Interface mutations in a minibinder against a cytochrome b5 heme-binding domain

The binder covered a largely helical surface, lined with aromatic and aliphatic side chains and dotted with charges, on a cytochrome b5 heme-binding domain-containing protein from leotiomyceta. The 72-residue minibinder met this surface with two helices. All structures and binding outcomes here came from computation, and none was measured.

Target sequence: MSKVFSQSDVASHNKADDIWIIINNDVFDVTKFQDTHPGGKKVMQTVSGKDATKKFQKYHRDAILNKHREELQIGSLEVVETKPKSSSLFSFLKKS

Starting binder sequence: QNPALPGETLAERIRRVLLILIVQAIFIIMLMDMREANRGTARGRAISRRIRAIERLYDRNERLARRLLRMQ

Predicted structure:
């Protein structure tokens, strides 16, 4: 069961002892791992509480992490406003 | 190396190594942005060396994660 967070919920976790990040709408608590390398605290503060999807995609090494996202994430970001596709959505529900 | 912690289960170790990979990837990318801002300078060259050092650790941890996942 995944918890759903708002953008502002995640943004508030931006402290040195409380760091969350967003990757592809999955929320991760990385607080315990910011000290993995010297200077890591400062760097992680820069992305804390923010969406790091585009940064993560630039690295091109996300396959193993994407495969295991559900066991790693603590919840999902709530869906931002989407444009309705009434006929497509209706057809999808009817066929499922 | 990243050996198992006292009392750590296989599942807990896999989760820990994968979360370390997330942090290392982000750290590398942020350093790449900093390197670009310092292109052509001694600071930029120092940042490049740091990126390579962390990439070596990332590769080691990725191989470890794959090995641990095969054991699960």
């Amino acid at each position: 069961m995944s918890k759903v967070f708002s953008q502002s919920d995640v943004a508030s976790h931006n402290k040195a002892d409380d760091i969350w990040i967003i990757i592809n709408n999955d929320v991760f608590d990385v607080t315990k791992f910011q000290d993995t390398h010297p200077g890591g605290k400062k760097v992680m503060q820069t992305v804390s509480g923010k969406d790091a999807t585009k940064k993560f995609q630039k690295y091109h090494r996300d396959a193993i992490l994407n495969k295991h996202r559900e066991e790693l994430q603590i919840g999902s970001l709530e869906v931002v406003e989407t444009k309705p596709k009434s006929s497509s959505l209706f057809s999808f529900l009817k066929k499922s | 190396q990243n050996p198992a912690l006292p009392g750590e289960t296989l599942a807990e170790r896999i989760r820990r190594v994968l979360l370390i990979l997330i942090v290392q990837a982000i750290f590398i990318i942020m350093l790449m942005d900093m390197r670009e801002a310092n292109r052509g300078t001694a600071r930029g060259r120092a940042i490049s060396r740091r990126i390579r050092a962390i990439e070596r650790l990332y590769d080691r941890n990725e191989r470890l994660a794959r090995r641990l996942l095969r054991m699960q």

Each round mutated the running best, initially the starting binder, and was compared with it.

Round 1 made L69K in the second helix, where leucine had touched target I64 and H68. The variant ranked about the same and was set aside. Lysine kept H68 and exchanged I64 for a salt bridge with target E71, apparently an even trade.

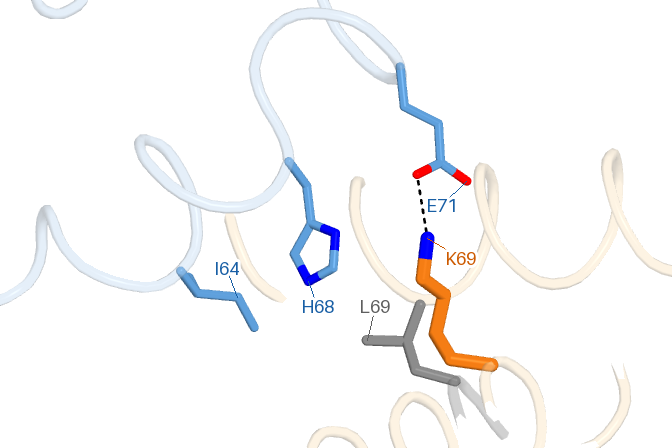
L69K beside target I64, H68 and E71, with the old side chain gray, the new one orange and target residues blue. In every panel, a dashed line is a polar contact in that particular model; the text goes by what most predictions agree on, which may be fewer bonds.

Round 2 combined Q24M and D33S in the first helix. Glutamine had hydrogen-bonded to target H37, and aspartate had paired with target K58. This design ranked far worse. It could not be placed reliably on the target, so the loss of those polar interactions was only a possible cause, and neither mutation could be singled out.

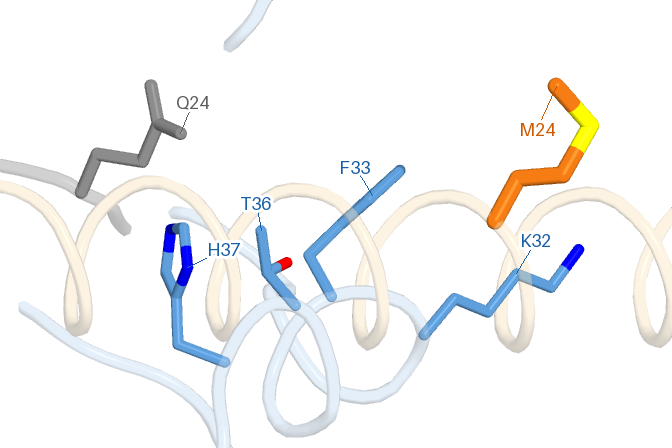
Q24M laid onto the earlier design's pose, near target F33, T36 and H37.

In round 3, R15F replaced a first-helix arginine that lay against target L72 and hydrogen-bonded to the backbone of target E71 and L72. It ranked worse. Phenylalanine touched both residues but could not donate those hydrogen bonds, which probably mattered in this background.

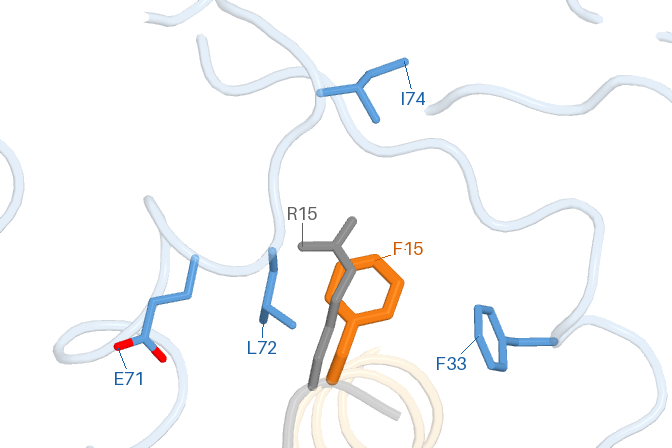
R15F near target F33, E71, L72 and I74.

Round 4 changed the same arginine with R15L and added L18I, at a leucine nestled among target I64, L65, H68 and L72. The pair ranked worse. No dependable binding geometry emerged, leaving lost hydrogen bonds or a poor fit of the beta-branched isoleucine as conjectures.

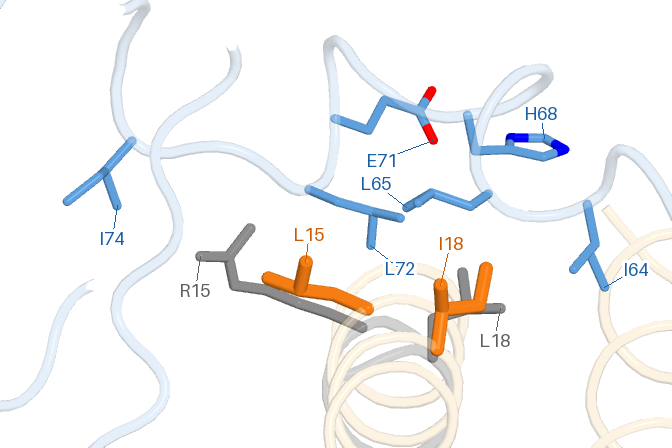
L18I and R15L with target I64, L65, H68, E71 and L72.

Round 5 tried L69Y at the leucine beside target I64 and H68. The ranking was essentially unchanged, and the starting binder remained the running best. Tyrosine lay against target H68 and E71 and hydrogen-bonded to the latter. As with lysine, reaching E71 seemed to offset leaving I64.

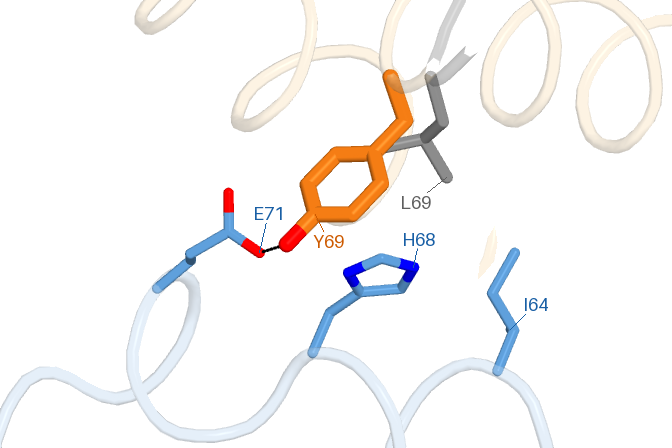
L69Y with target I64, H68 and E71.

Round 6 made F27M and M30V in the first helix. Phenylalanine had touched target H37, G39, G40 and V43, and methionine target V43, T46, V47 and K55. The variant ranked better and became the running best. Binder M27 met target Q34, G40, V43 and M44, while binder V30 kept V43 and K55. Binder L31 also reached target V43, and binder Q24 let go of target H37. Less bulky side chains may have seated the helix more comfortably, though their contributions were not separated.

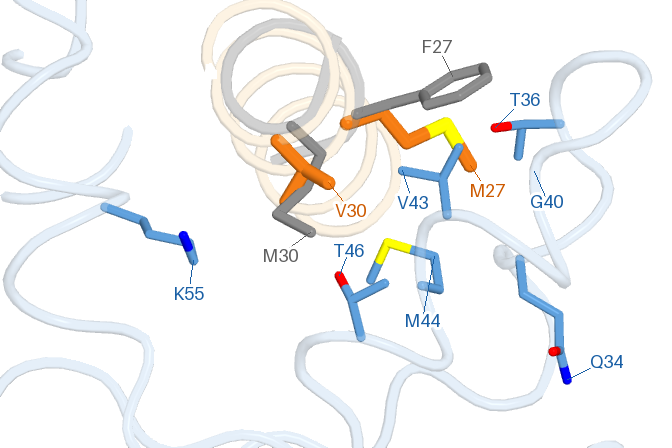
F27M and M30V among target Q34, G40, V43, M44 and K55.

Round 7 paired L19E with I29R, both in the first helix. Leucine had rested on target F33 and L72, and isoleucine on target K55, K58 and Y59. Together they ranked worse. Glutamate kept only F33, while arginine put a positive charge near target K58, whose salt bridge with binder D33 disappeared. Either a carboxylate on a hydrophobic patch or charge repulsion could have been responsible.

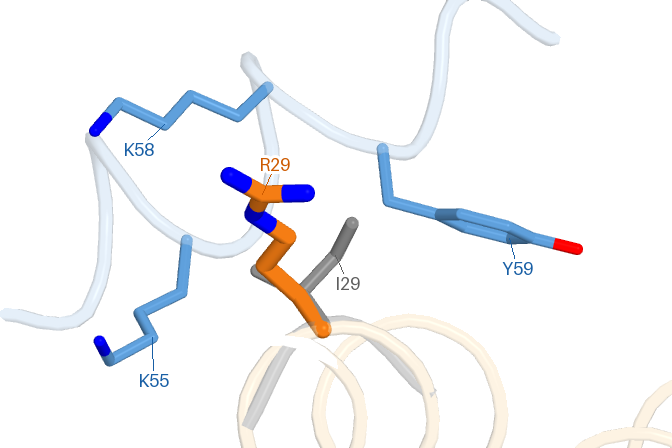
I29R beside target K55, K58 and Y59.

Round 8 introduced V30F, at the valine touching target V43 and K55, and R66I, at a second-helix arginine touching target I64. The result ranked worse. Phenylalanine met target V43 and T46, isoleucine only grazed I64, and binder M27 and L31 lost packing gained in round 6. The ring may have crowded its neighbors, but it was not tested alone.

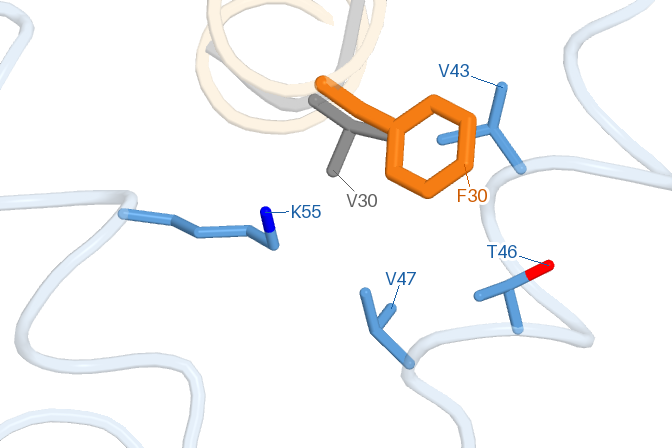
V30F with target V43, T46, V47 and K55.

In round 9, L19M replaced the leucine on target F33 and L72, and E55M replaced a second-helix glutamate with no consistent target partner. This combination ranked better and was carried forward. Binder M19 extended its reach to target F28 and V30, and binder M55 settled against target Y59. Added hydrophobic contact from either or both plausibly outweighed the salt bridges lost by binder D33.

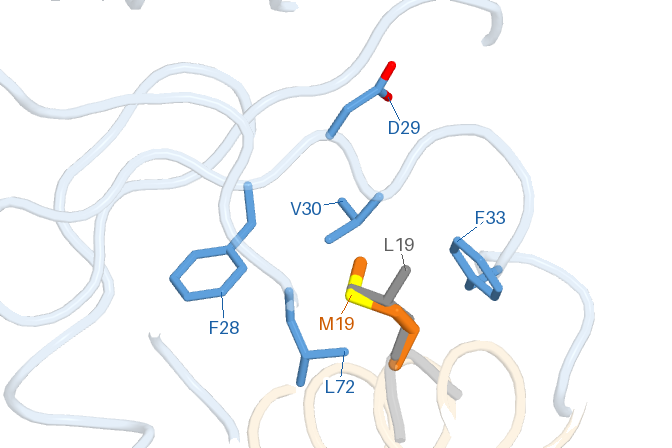
L19M among target F28, V30, F33 and L72.

Round 10 made L18K, at the leucine among target I64, L65, H68 and L72, and M27Q, at the methionine against target Q34, G40, V43 and M44. It ranked worse. Lysine lost I64 and L65, whereas glutamine kept V43 and M44 and hydrogen-bonded to target T36 and the Q34 backbone. A charge in the leucine's hydrophobic seat was a likely cost, although glutamine could have contributed.

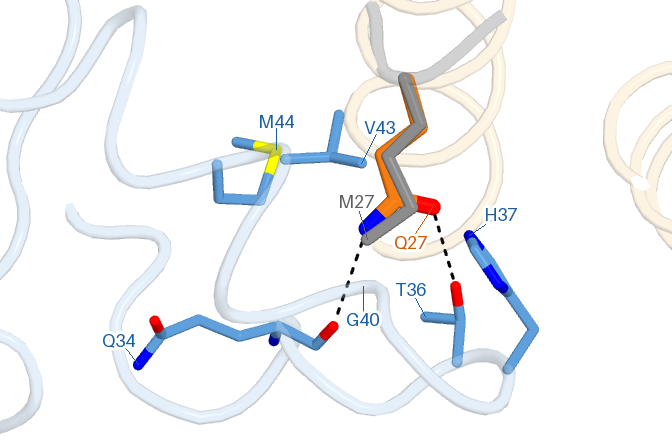
M27Q near target Q34, T36, V43 and M44.

Round 11 tested R50Q at a second-helix arginine hydrogen-bonded to the backbone of target P38. The variant ranked level with the running best and was not kept. Glutamine made the same bond, suggesting that the charge was dispensable.

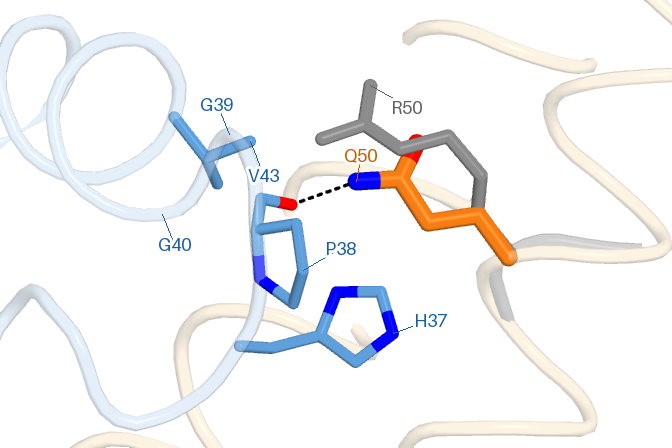
R50Q beside target H37, P38 and G39.

Round 12 made I29G, removing a side chain that lay against target K55, K58 and Y59. The design ranked better and took over as the running best. Glycine scarcely brushed the lysines, but binder I26 gained target I21, binder M32 gained target K58, and binder D33 regained a salt bridge with target K55. Although glycine usually destabilizes helices and some other packing was lost, removing bulk may have let the neighbors fit more closely.

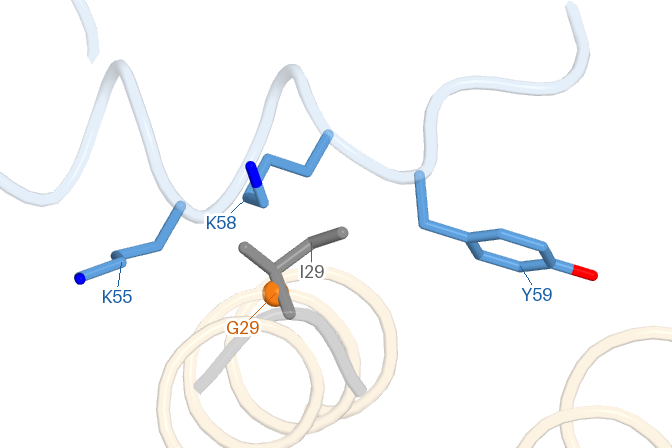
I29G with target K55, K58 and Y59.

In round 13, R66L replaced an arginine that by then formed a salt bridge with target D62. The ranking hardly moved, and arginine stayed. Leucine leaned on target I64 instead, perhaps compensating for the ion pair.

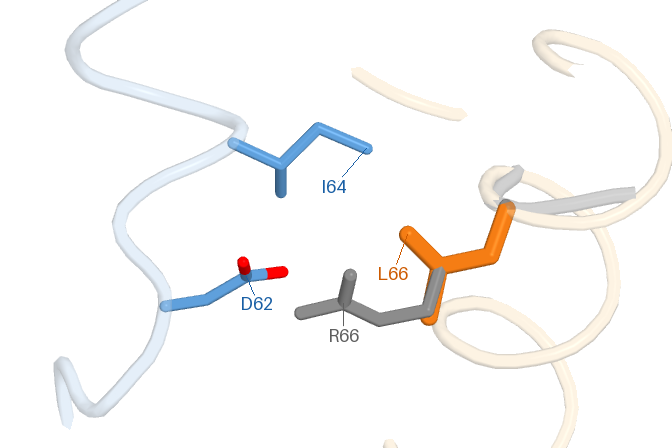
R66L near target D62 and I64.

Round 14 made Y58L at a second-helix tyrosine resting on target Y59. It ranked much the same and was not adopted. Leucine preserved the contact, so an aromatic ring appeared unnecessary.

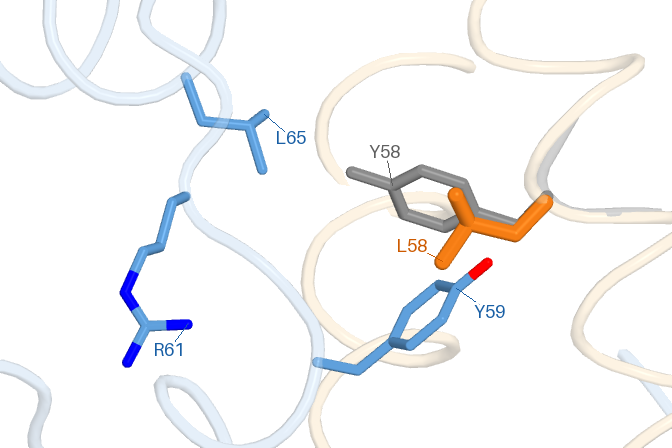
Y58L with target Y59, R61 and L65.

Round 15 combined D59E and R66P, at residues salt-bridged to target R61 and D62, respectively. The pair ranked on a par with the running best, which stood. Glutamate kept its bridge and added a hydrogen bond to target Y59, while proline touched target I64. The contacts did not explain why a helix-disrupting proline was tolerated.

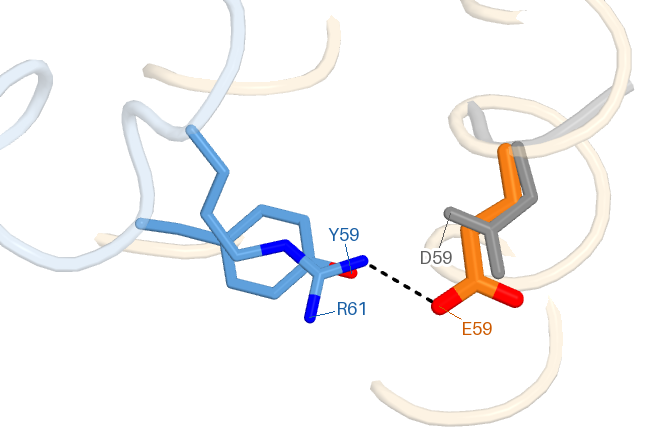
D59E beside target Y59 and R61.

Round 16 joined R15M to E62H. The arginine now only rested on target L72, and the second-helix glutamate sat against the like-charged target D62. The ranking held steady, and neither mutation was kept. Methionine touched target E71 and L72, and histidine hydrogen-bonded to D62. Arginine may have become replaceable once its hydrogen bonds were gone, or the two effects may have canceled.

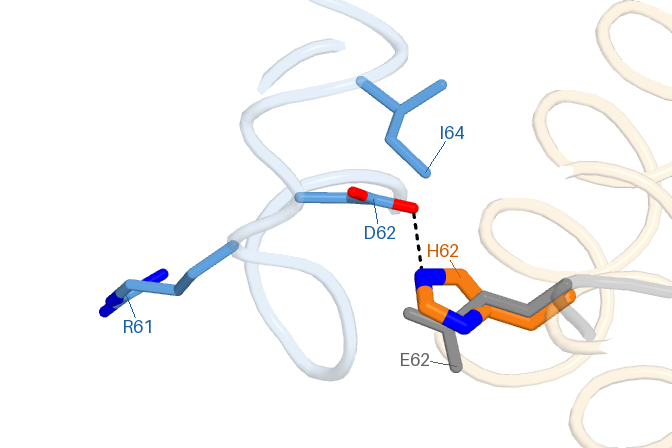
E62H near target R61, D62 and I64.

Round 17 made I20N, at a first-helix isoleucine touching target T36, and M27T, at the methionine against target Q34, G40, V43 and M44. The variant ranked about the same and was left behind. Asparagine stayed on T36, while threonine kept V43 and hydrogen-bonded to target H37, possibly making up for its shorter reach.

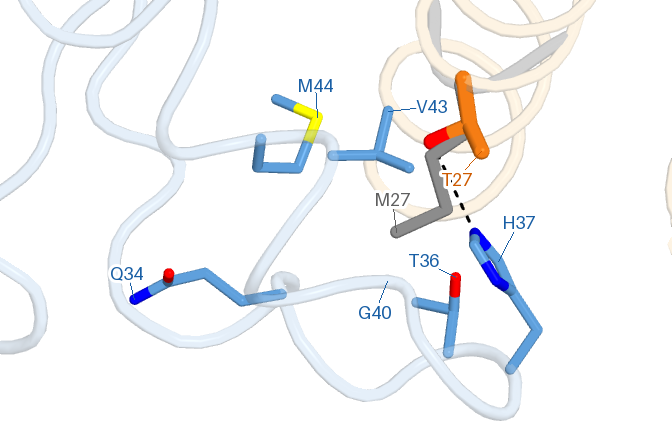
M27T among target Q34, H37, V43 and M44.

Round 18 tried I54H at a second-helix isoleucine lying against target H37. It ranked no differently to speak of, and isoleucine was retained. Histidine held the same contact, suggesting that this position accepted polar as well as aliphatic side chains.

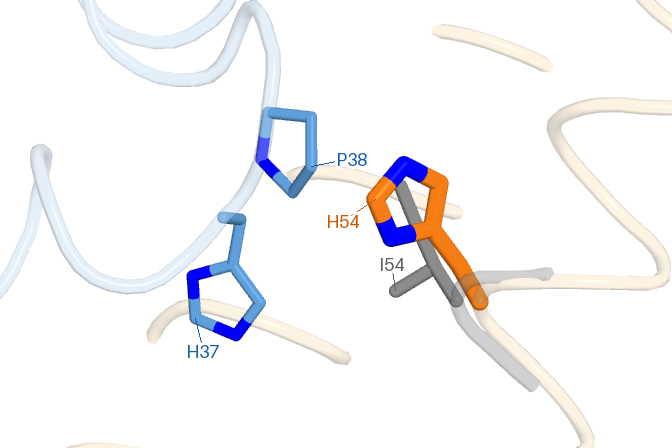
I54H beside target H37 and P38.

The overall best was the round 12 design, carrying L19M, F27M, I29G, M30V and E55M. It ranked far better than the start, and its interface was predicted with confidence.

Final binder sequence: QNPALPGETLAERIRRVLMILIVQAIMIGVLMDMREANRGTARGRAISRRIRAIMRLYDRNERLARRLLRMQ

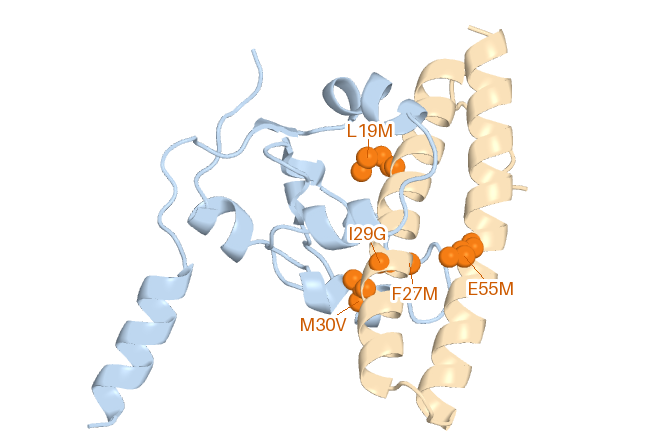
The whole final complex, with the target pale blue, the binder pale orange and side chains that differ from the start as orange spheres.

The predictions favored a binder with a mainly hydrophobic face on its first helix. Binder L18 occupied the patch around target I64, L65 and L72, and the unmutated binder I22, V23 and I26 together covered target F28, F33, M44 and F56. Methionines at binder positions 19 and 55 were favored as a pair, as were methionine at 27 and valine at 30. Glycine at binder position 29, facing the target lysines, was the only gain traced to a single mutation. Binder D33 and D59 supplied acidic partners for target K55, K58 and R61, while binder positions 50, 54, 58, 66 and 69 tolerated substitution.

The predictions disfavored phenylalanine at binder position 15 while arginine there was hydrogen-bonded. On the less certain evidence of paired mutations, they also argued against charges at binder positions 18 and 19, arginine at 29, a large ring at 30, and replacing Q24 and D33 together in the starting binder.